# Nanobody substitutions against stage II sporulation protein AA

The target is stage II sporulation protein AA (anti-sigma F factor antagonist) from Lishizhenia, possibly a single domain of it. The site is mostly helical and mixes hydrophobic and charged side chains. Nothing here is measured: all structures and binding effects are computational predictions.

Target: MNIIHKIETASKGVLILFLQGRMLSNENFEELLGAIDKGMDEGNNNFIIDLQELTHLNSSGLNTLLKCFTKLRSAGGELVLTQVNSHIENIFEISKLKSIFNICASTREALNFLNAQEA

Starting nanobody: QVQLVESGGGLVQAGGSLRLSCAASGRFTGPKYMGWFRQAPGKERDIVAAIPWPDGSTYYADSVKGRFTISRDNAKNTVYLQMNSLKPEDTAVYYCNADYKEPGSEREHISWGQGTQVTVSS

Modelled complex:
């Protein structure tokens, strides 16, 4: 089952990936990494990942988010997570990664954050 | 502008230890976190360990848990990575990374150091 149900261009150089369901399998992890790679190849340096519909995330899925974060930052871009529900937020808290990720409450806030970083 | 300077890399035999330092200089309100990343030849840069600023639990990659310890000196804006029981697969360029705010602004700067080579021989 695909975990990315929608991809949108939010502004020039910024893609939004909307995740859904259960990010638990290697196929899910490869789907996300592949979408990041493809978007970067198309000239996008900044990504927003919307987690509103994501219900399950295991340790390998969390590591995959961290790989996306590292890859984008190494390339001079940013990853922002948004719409983090209480279940996923608890996973970030337990794993000690909440303060490392850039987390915004909404897509608008995420775009404002990304625009502030471009100067 | 913030500059990050790594030091402490070198050549060491397997089972040995090294301590890396990363000192931050410049004007800023303080980092969101400081951390260590590494890049082996032909591989992507990966996170090793990170420590949030001012408070928070440390993060370690699974491959280094129990062997590496990250620590900080708040007064010096410096982070350390104590690397024990080193293995050949730890061979990489180690980069310091930090996320800072400019004084009087919500703008965050992402800074990377120049890197320091760690080579672990078998």
């Amino acid at each position: 089952m695909n975990i990315i149900h929608k991809i949108e261009t939010a502004s020039k150089g910024v893609l939004i990936l909307f995740l859904q369901g259960r990010m638990l399998s290697n196929e899910n992890f490869e789907e996300l990494l592949g979408a990041i790679d493809k978007g970067m190849d198309e000239g996008n340096n900044n990504f927003i990942i919307d987690l509103q519909e994501l219900t399950h995330l295991n340790s390998s899925g969390l590591n995959t988010l961290l790989k996306c974060f590292t890859k984008l930052r190494s390339a001079g871009g940013e990853l922002v997570l948004t719409q983090v529900n209480s279940h996923i937020e608890n996973i970030f808290e337990i794993s000690k990664l909440k303060s490392i990720f850039n987390i915004c409450a909404s897509t608008r806030e995420a775009l404002n954050f990304l625009n502030a970083q471009e100067a | 502008q913030v500059q990050l300077v790594e030091s402490g890399g070198g050549l060491v035999q397997a089972g040995g230890s090294l301590r890396l330092s990363c000192a931050a200089s410049g004007r800023f309100t303080g980092p969101k976190y400081m951390g260590w990343f590494r890049q082996a030849p032909g591989k992507e840069r990966d996170i090793v360990a990170a420590i949030p600023w001012p408070d928070g639990s440390t993060y370690y990659a699974d491959s280094v848990k129990g062997r590496f310890t990250i620590s900080r000196d708040n007064a010096k804006n410096t982070v350390y990575l104590q690397m024990n029981s080193l293995k050949p697969e730890d061979t990489a360029v180690y980069y310091c990374n930090a996320d800072y705010k400019e004084p009087g602004s919500e703008r965050e700067h992402i800074s990377w150091g120049q890197g320091t080579q760690v080579t672990v021989s078998s």

Numbering is sequential along each chain, rather than by an antibody scheme. Residues belong to the nanobody unless marked as the target's. Each mutant is built on and compared with the current lead, initially the starting nanobody.

## Glutamate 106 to proline, glutamate 108 to tyrosine

What does removing two CDR3 acids do?

Result: Predicted affinity increases, and both substitutions are kept. The pose shifts, with Tyr108 lying against target Arg73, whereas Glu108 met target Phe113 and Gln117. Pro106 only grazes target Gln117.

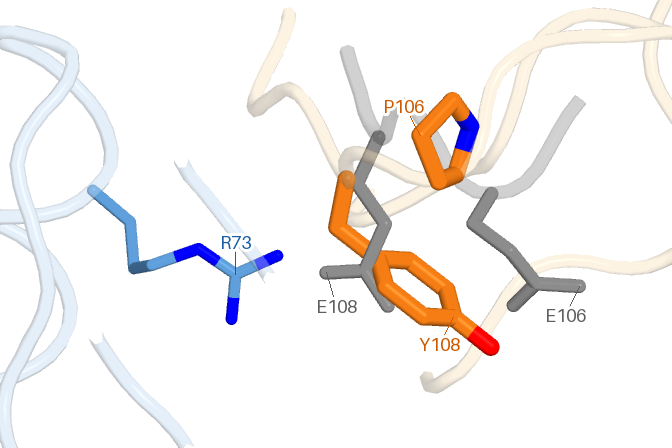
Glutamate 106 to proline and glutamate 108 to tyrosine near target Arg73, with the old binder overlaid on the new pose (old side chains gray, new orange, target blue). Throughout, dashed lines are the polar contacts of just the one model drawn; the text follows the consensus of the predictions, so the two can differ.

## Tyrosine 33 to phenylalanine, proline 52 to isoleucine

How do these CDR1 and CDR2 substitutions fare?

Result: The mutant is predicted to bind far better and becomes the current lead. Both positions still contact target Ile100, and Phe33 adds target Phe69, suggesting a better hydrophobic fit. Tyr59 gains a hydrogen bond to target Asn63.

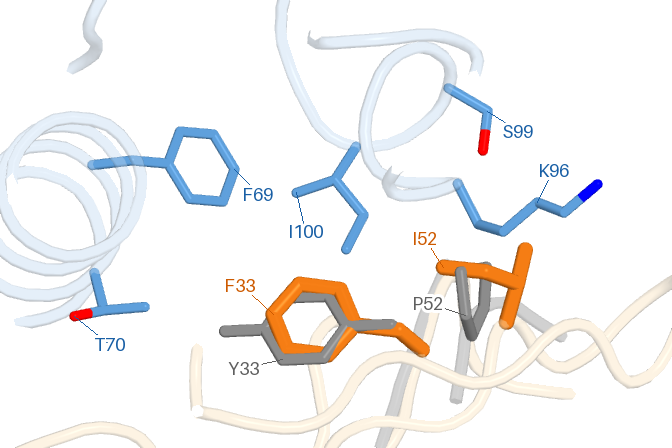
Tyrosine 33 to phenylalanine and proline 52 to isoleucine, with target Phe69 and Ile100.

## Threonine 58 to glutamine, arginine 107 to valine

What follows from editing CDR2 and CDR3 together?

Result: The modelled interaction gets weaker. Val107 touches target Ala116 but lacks arginine's hydrogen bond to the target Gly76 backbone. Position 58 stays peripheral, while the pose shifts and Tyr59 loses its hydrogen bond.

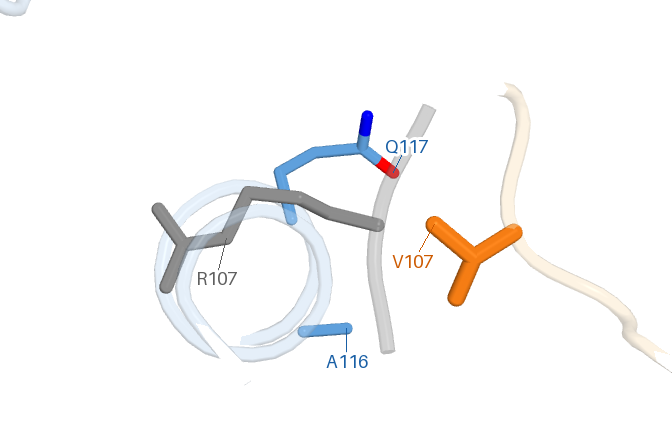
Arginine 107 to valine near target Ala116 and Gln117, with the old binder overlaid on the new pose.

## Lysine 32 to asparagine

Does this CDR1 charge matter?

Result: The substitution is predicted to be beneficial and is carried forward. Lys32 sat near target Arg73, also positive. Neutral Asn32 makes little contact, so relief of repulsion is the likely reason.

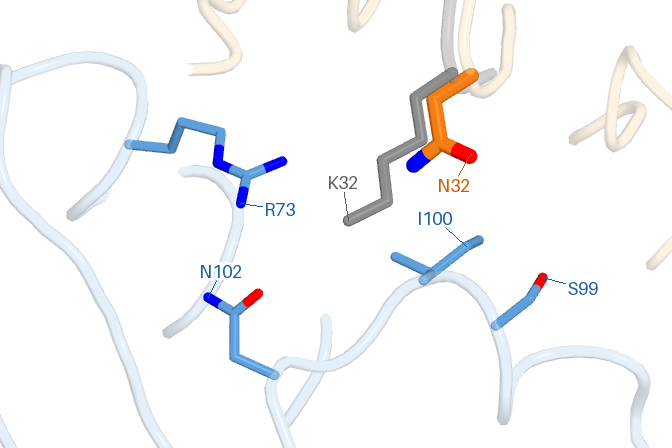
Lysine 32 to asparagine, with target Arg73, Ser99 and Ile100.

## Proline 31 to isoleucine, isoleucine 110 to valine

How does this CDR1 and CDR3 pair fare?

Result: Predicted affinity rises, so both join the current lead. The smaller Val110 keeps target Thr70 and Arg73, adds target Ser74, and forms a backbone-to-backbone hydrogen bond with target Arg73. Position 31 has no steady contact before or after.

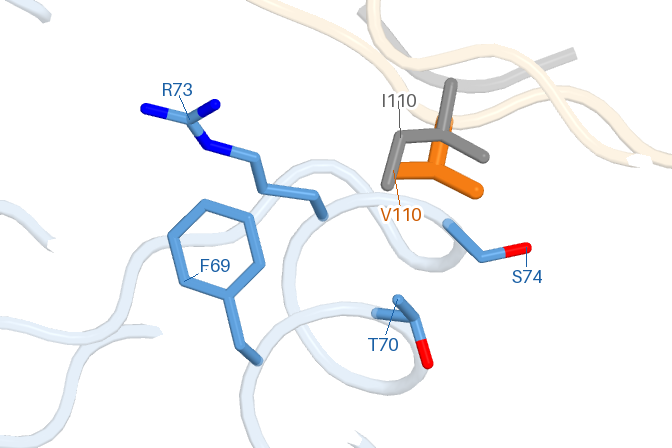
Isoleucine 110 to valine, with target Thr70, Arg73 and Ser74.

## Phenylalanine 33 to histidine, arginine 107 to serine

What do these polar replacements do?

Result: They are predicted to be harmful. His33 retains target Ile100 but loses target Phe69 and Thr70. Ser107 hydrogen-bonds to target Gln117, giving up arginine's bond to target Gly76 and salt bridge with target Glu118.

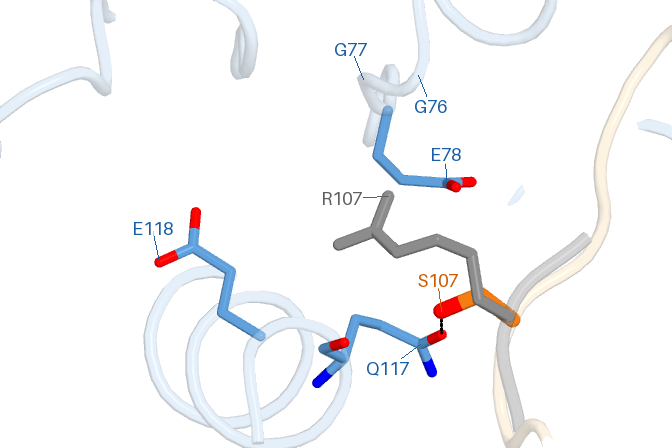
Arginine 107 to serine, with target Gly76, Gln117 and Glu118.

## Serine 57 to glycine, arginine 107 to leucine

What happens without these two polar groups?

Result: Predicted affinity falls sharply. In CDR2, Gly57 loses serine's contact with target Lys96. Leu107 still rests on target Gln117 but can form neither of arginine's polar links.

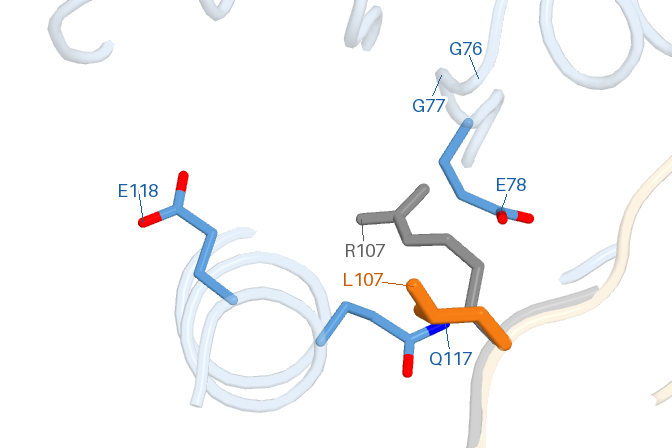
Arginine 107 to leucine, with target Gly76, Gln117 and Glu118.

## Isoleucine 52 to tyrosine, histidine 109 to alanine

What if CDR2 gains a ring and CDR3 loses one?

Result: The mutant is predicted to bind far worse. Tyr52 adds target Ser99 to its contact with target Ile100, and position 109 still only brushes target Arg73. Val110 loses its backbone hydrogen bond, which may contribute.

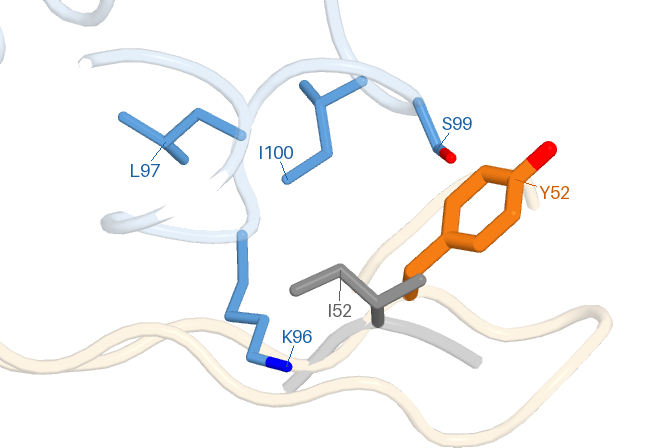
Isoleucine 52 to tyrosine, with target Ser99 and Ile100.

## Isoleucine 52 to proline, valine 110 to isoleucine

What does restoring two starting residues do?

Result: The modelled interaction gets much weaker. Pro52 still meets target Ile100, but Ile110 loses target Ser74 and the backbone bond to target Arg73, perhaps because its extra carbon prevents a close approach.

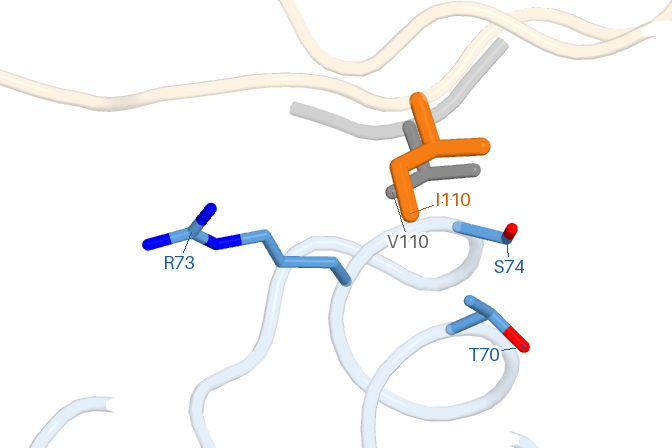
Valine 110 to isoleucine, with target Thr70, Arg73 and Ser74.

## Tyrosine 108 to glutamate

How does an acid compare with a ring here?

Result: Predicted affinity decreases. Glu108 keeps the contact with target Arg73 and even adds a salt bridge. A flat ring may suit this arginine better than a charge that is costly to strip of water.

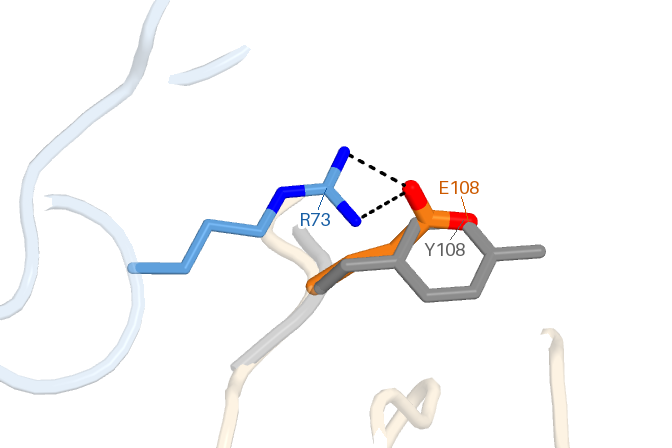
Tyrosine 108 to glutamate, with target Arg73.

## Threonine 58 to alanine, aspartate 99 to serine

How do smaller side chains fare in CDR2 and CDR3?

Result: The pair is predicted to be strongly deleterious. Ser99 offers target Arg73 a hydrogen bond in place of aspartate's salt bridge, and Val110 loses its backbone bond. Ala58 gives up only a marginal contact.

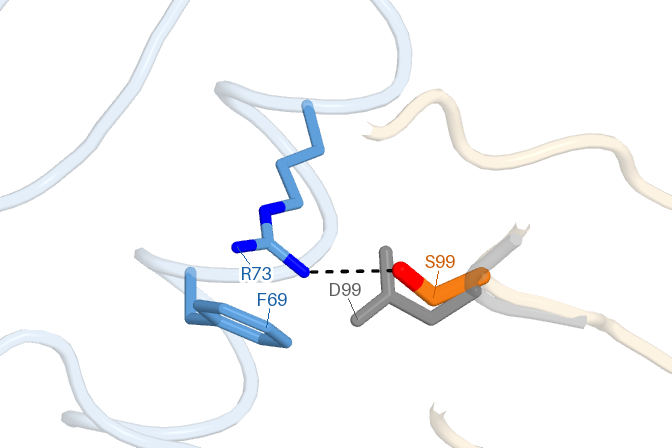
Aspartate 99 to serine, with target Phe69 and Arg73.

## Phenylalanine 33 to tyrosine

Does one hydroxyl matter?

Result: This mutant is predicted to bind worse. Tyr33 keeps target Ile100 but loses target Phe69 and Thr70. With no accompanying substitution, this suggests that the patch prefers a wholly nonpolar ring.

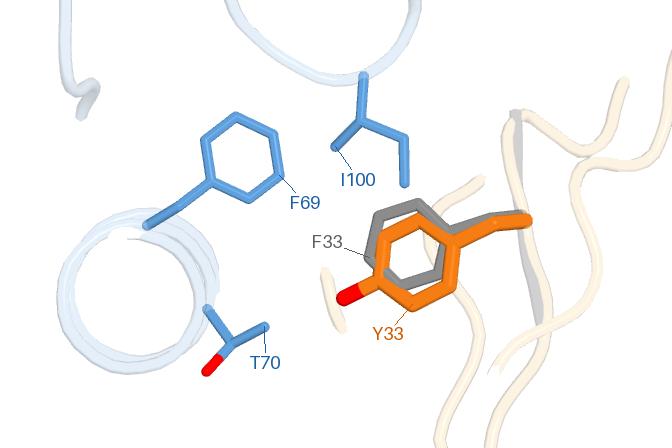
Phenylalanine 33 to tyrosine, with target Phe69, Thr70 and Ile100.

## Phenylalanine 33 to tyrosine, isoleucine 52 to serine

What about hydroxyls at both positions?

Result: Predicted affinity drops. Tyr33 reaches target Phe69 and Ile100 but misses target Thr70. Ser52 leaves target Ile100, probably reducing the hydrophobic surface buried.

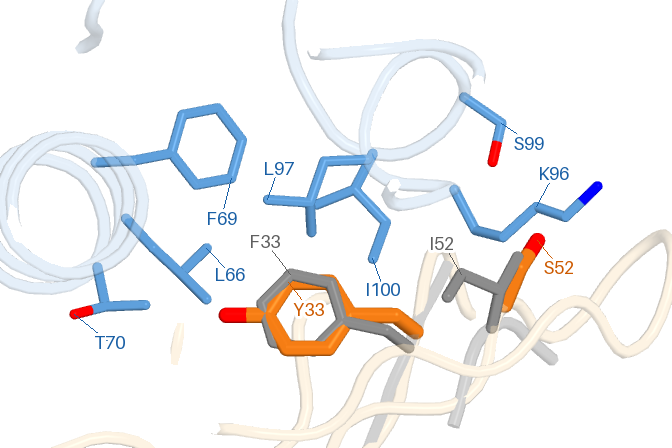
Phenylalanine 33 to tyrosine and isoleucine 52 to serine, with target Phe69, Thr70 and Ile100.

## Tyrosine 108 to methionine, histidine 109 to asparagine

What does replacing adjacent CDR3 rings do?

Result: It is predicted to be very harmful. Met108 still lies against target Arg73, while Asn109 has no steady contact. Arg107 loses its salt bridge and Val110 its backbone bond, suggesting a disturbed loop.

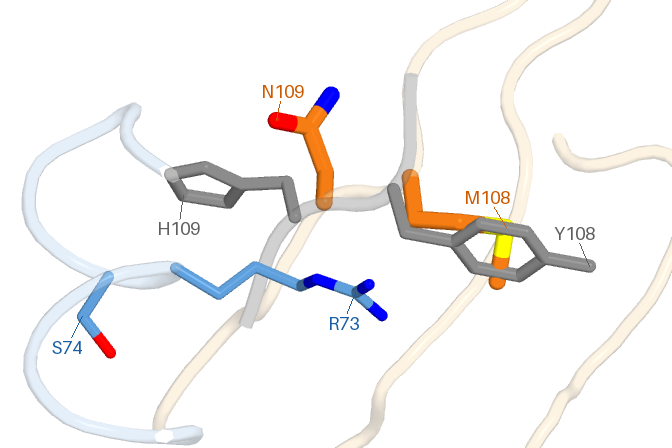
Tyrosine 108 to methionine and histidine 109 to asparagine, with target Arg73 and Ser74.

## Tyrosine 59 to glutamate, valine 110 to isoleucine

How do a CDR2 acid and a larger CDR3 residue combine?

Result: The modelled interaction weakens greatly. Tyr59 covered target Leu62, Asn63, Ser95 and Leu97; Glu59 keeps only the last, adding a hydrogen bond to the target Lys96 backbone. Ile110 again lacks valine's backbone bond.

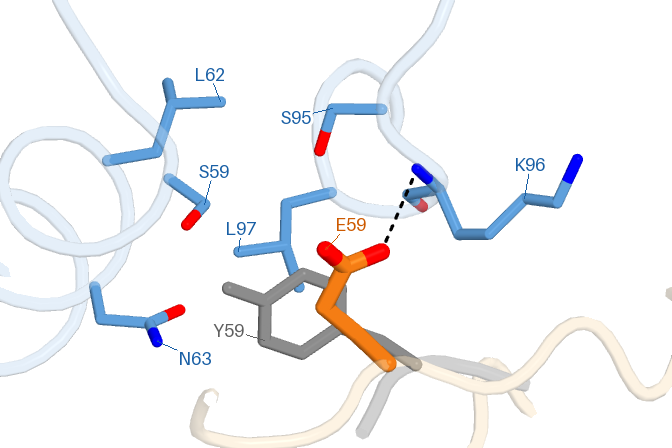
Tyrosine 59 to glutamate, with target Leu62, Asn63, Lys96 and Leu97.

## Phenylalanine 33 to glycine, aspartate 99 to glutamate

What if one side chain goes and another lengthens?

Result: The mutant is predicted to bind far worse. Its placement is too uncertain to describe new contacts. Glycine cannot supply Phe33's hydrophobic surface, but the longer acid could also be responsible.

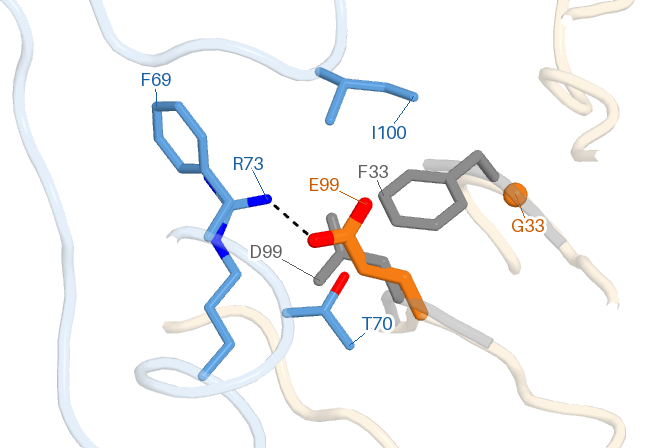
Phenylalanine 33 to glycine and aspartate 99 to glutamate, with target Phe69, Arg73 and Ile100.

## Arginine 107 to lysine, tyrosine 108 to valine

How does CDR3 respond to another base and a branched neighbour?

Result: Predicted affinity decreases steeply. The pose shifts, and Val108 leaves target Arg73 for target Phe113 and Gln117. Though still positive, Lys107 contacts target Gln117 without arginine's links to target Gly76 and Glu118.

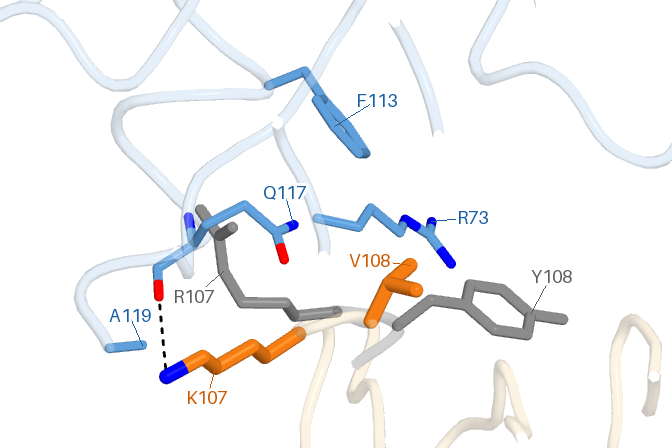
Arginine 107 to lysine and tyrosine 108 to valine near target Arg73, Phe113 and Gln117, with the old binder overlaid on the new pose.

## Asparagine 97 to glutamine

Does one extra carbon in CDR3 matter?

Result: The substitution is predicted to be deleterious. Both amides merely skim target Thr70, so the effect may be indirect: Phe33 loses that threonine and Val110 its backbone bond.

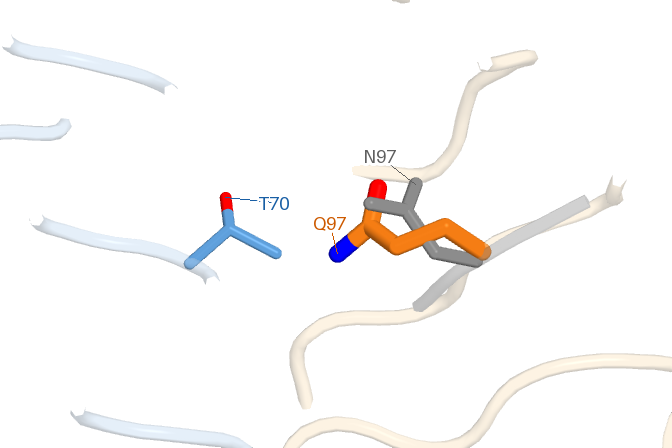
Asparagine 97 to glutamine, with target Thr70.

## The final design and what the target wants

The best design carries Ile31, Asn32, Phe33, Ile52, Pro106, Tyr108 and Val110. It is predicted to bind far better than the start, with a confidently modelled interface.

Final nanobody: QVQLVESGGGLVQAGGSLRLSCAASGRFTGINFMGWFRQAPGKERDIVAAIIWPDGSTYYADSVKGRFTISRDNAKNTVYLQMNSLKPEDTAVYYCNADYKEPGSPRYHVSWGQGTQVTVSS

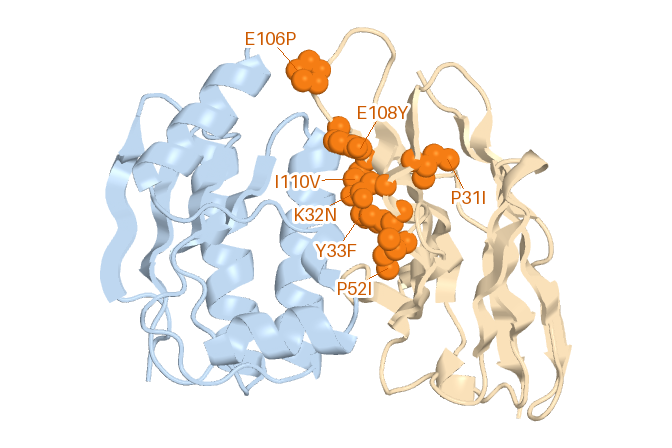
The final complex, with the target pale blue, the binder pale orange and side chains that differ from the start as orange spheres.

The predictions favor nonpolar Phe33 and Ile52 over the target's Phe69 and Ile100 patch, with Tyr59 spanning target Leu62, Asn63 and Leu97. Around target Arg73, they favor a short acid at 99, an aromatic ring at 108 and a compact valine at 110 that leaves room for backbone hydrogen bonding. They also favor Arg107 reaching target Gly76 and Glu118.

Single substitutions argue against lysine at 32, a hydroxyl on the ring at 33, a longer amide at 97 and an acid at 108. The other preferences rest on paired substitutions and are less certain.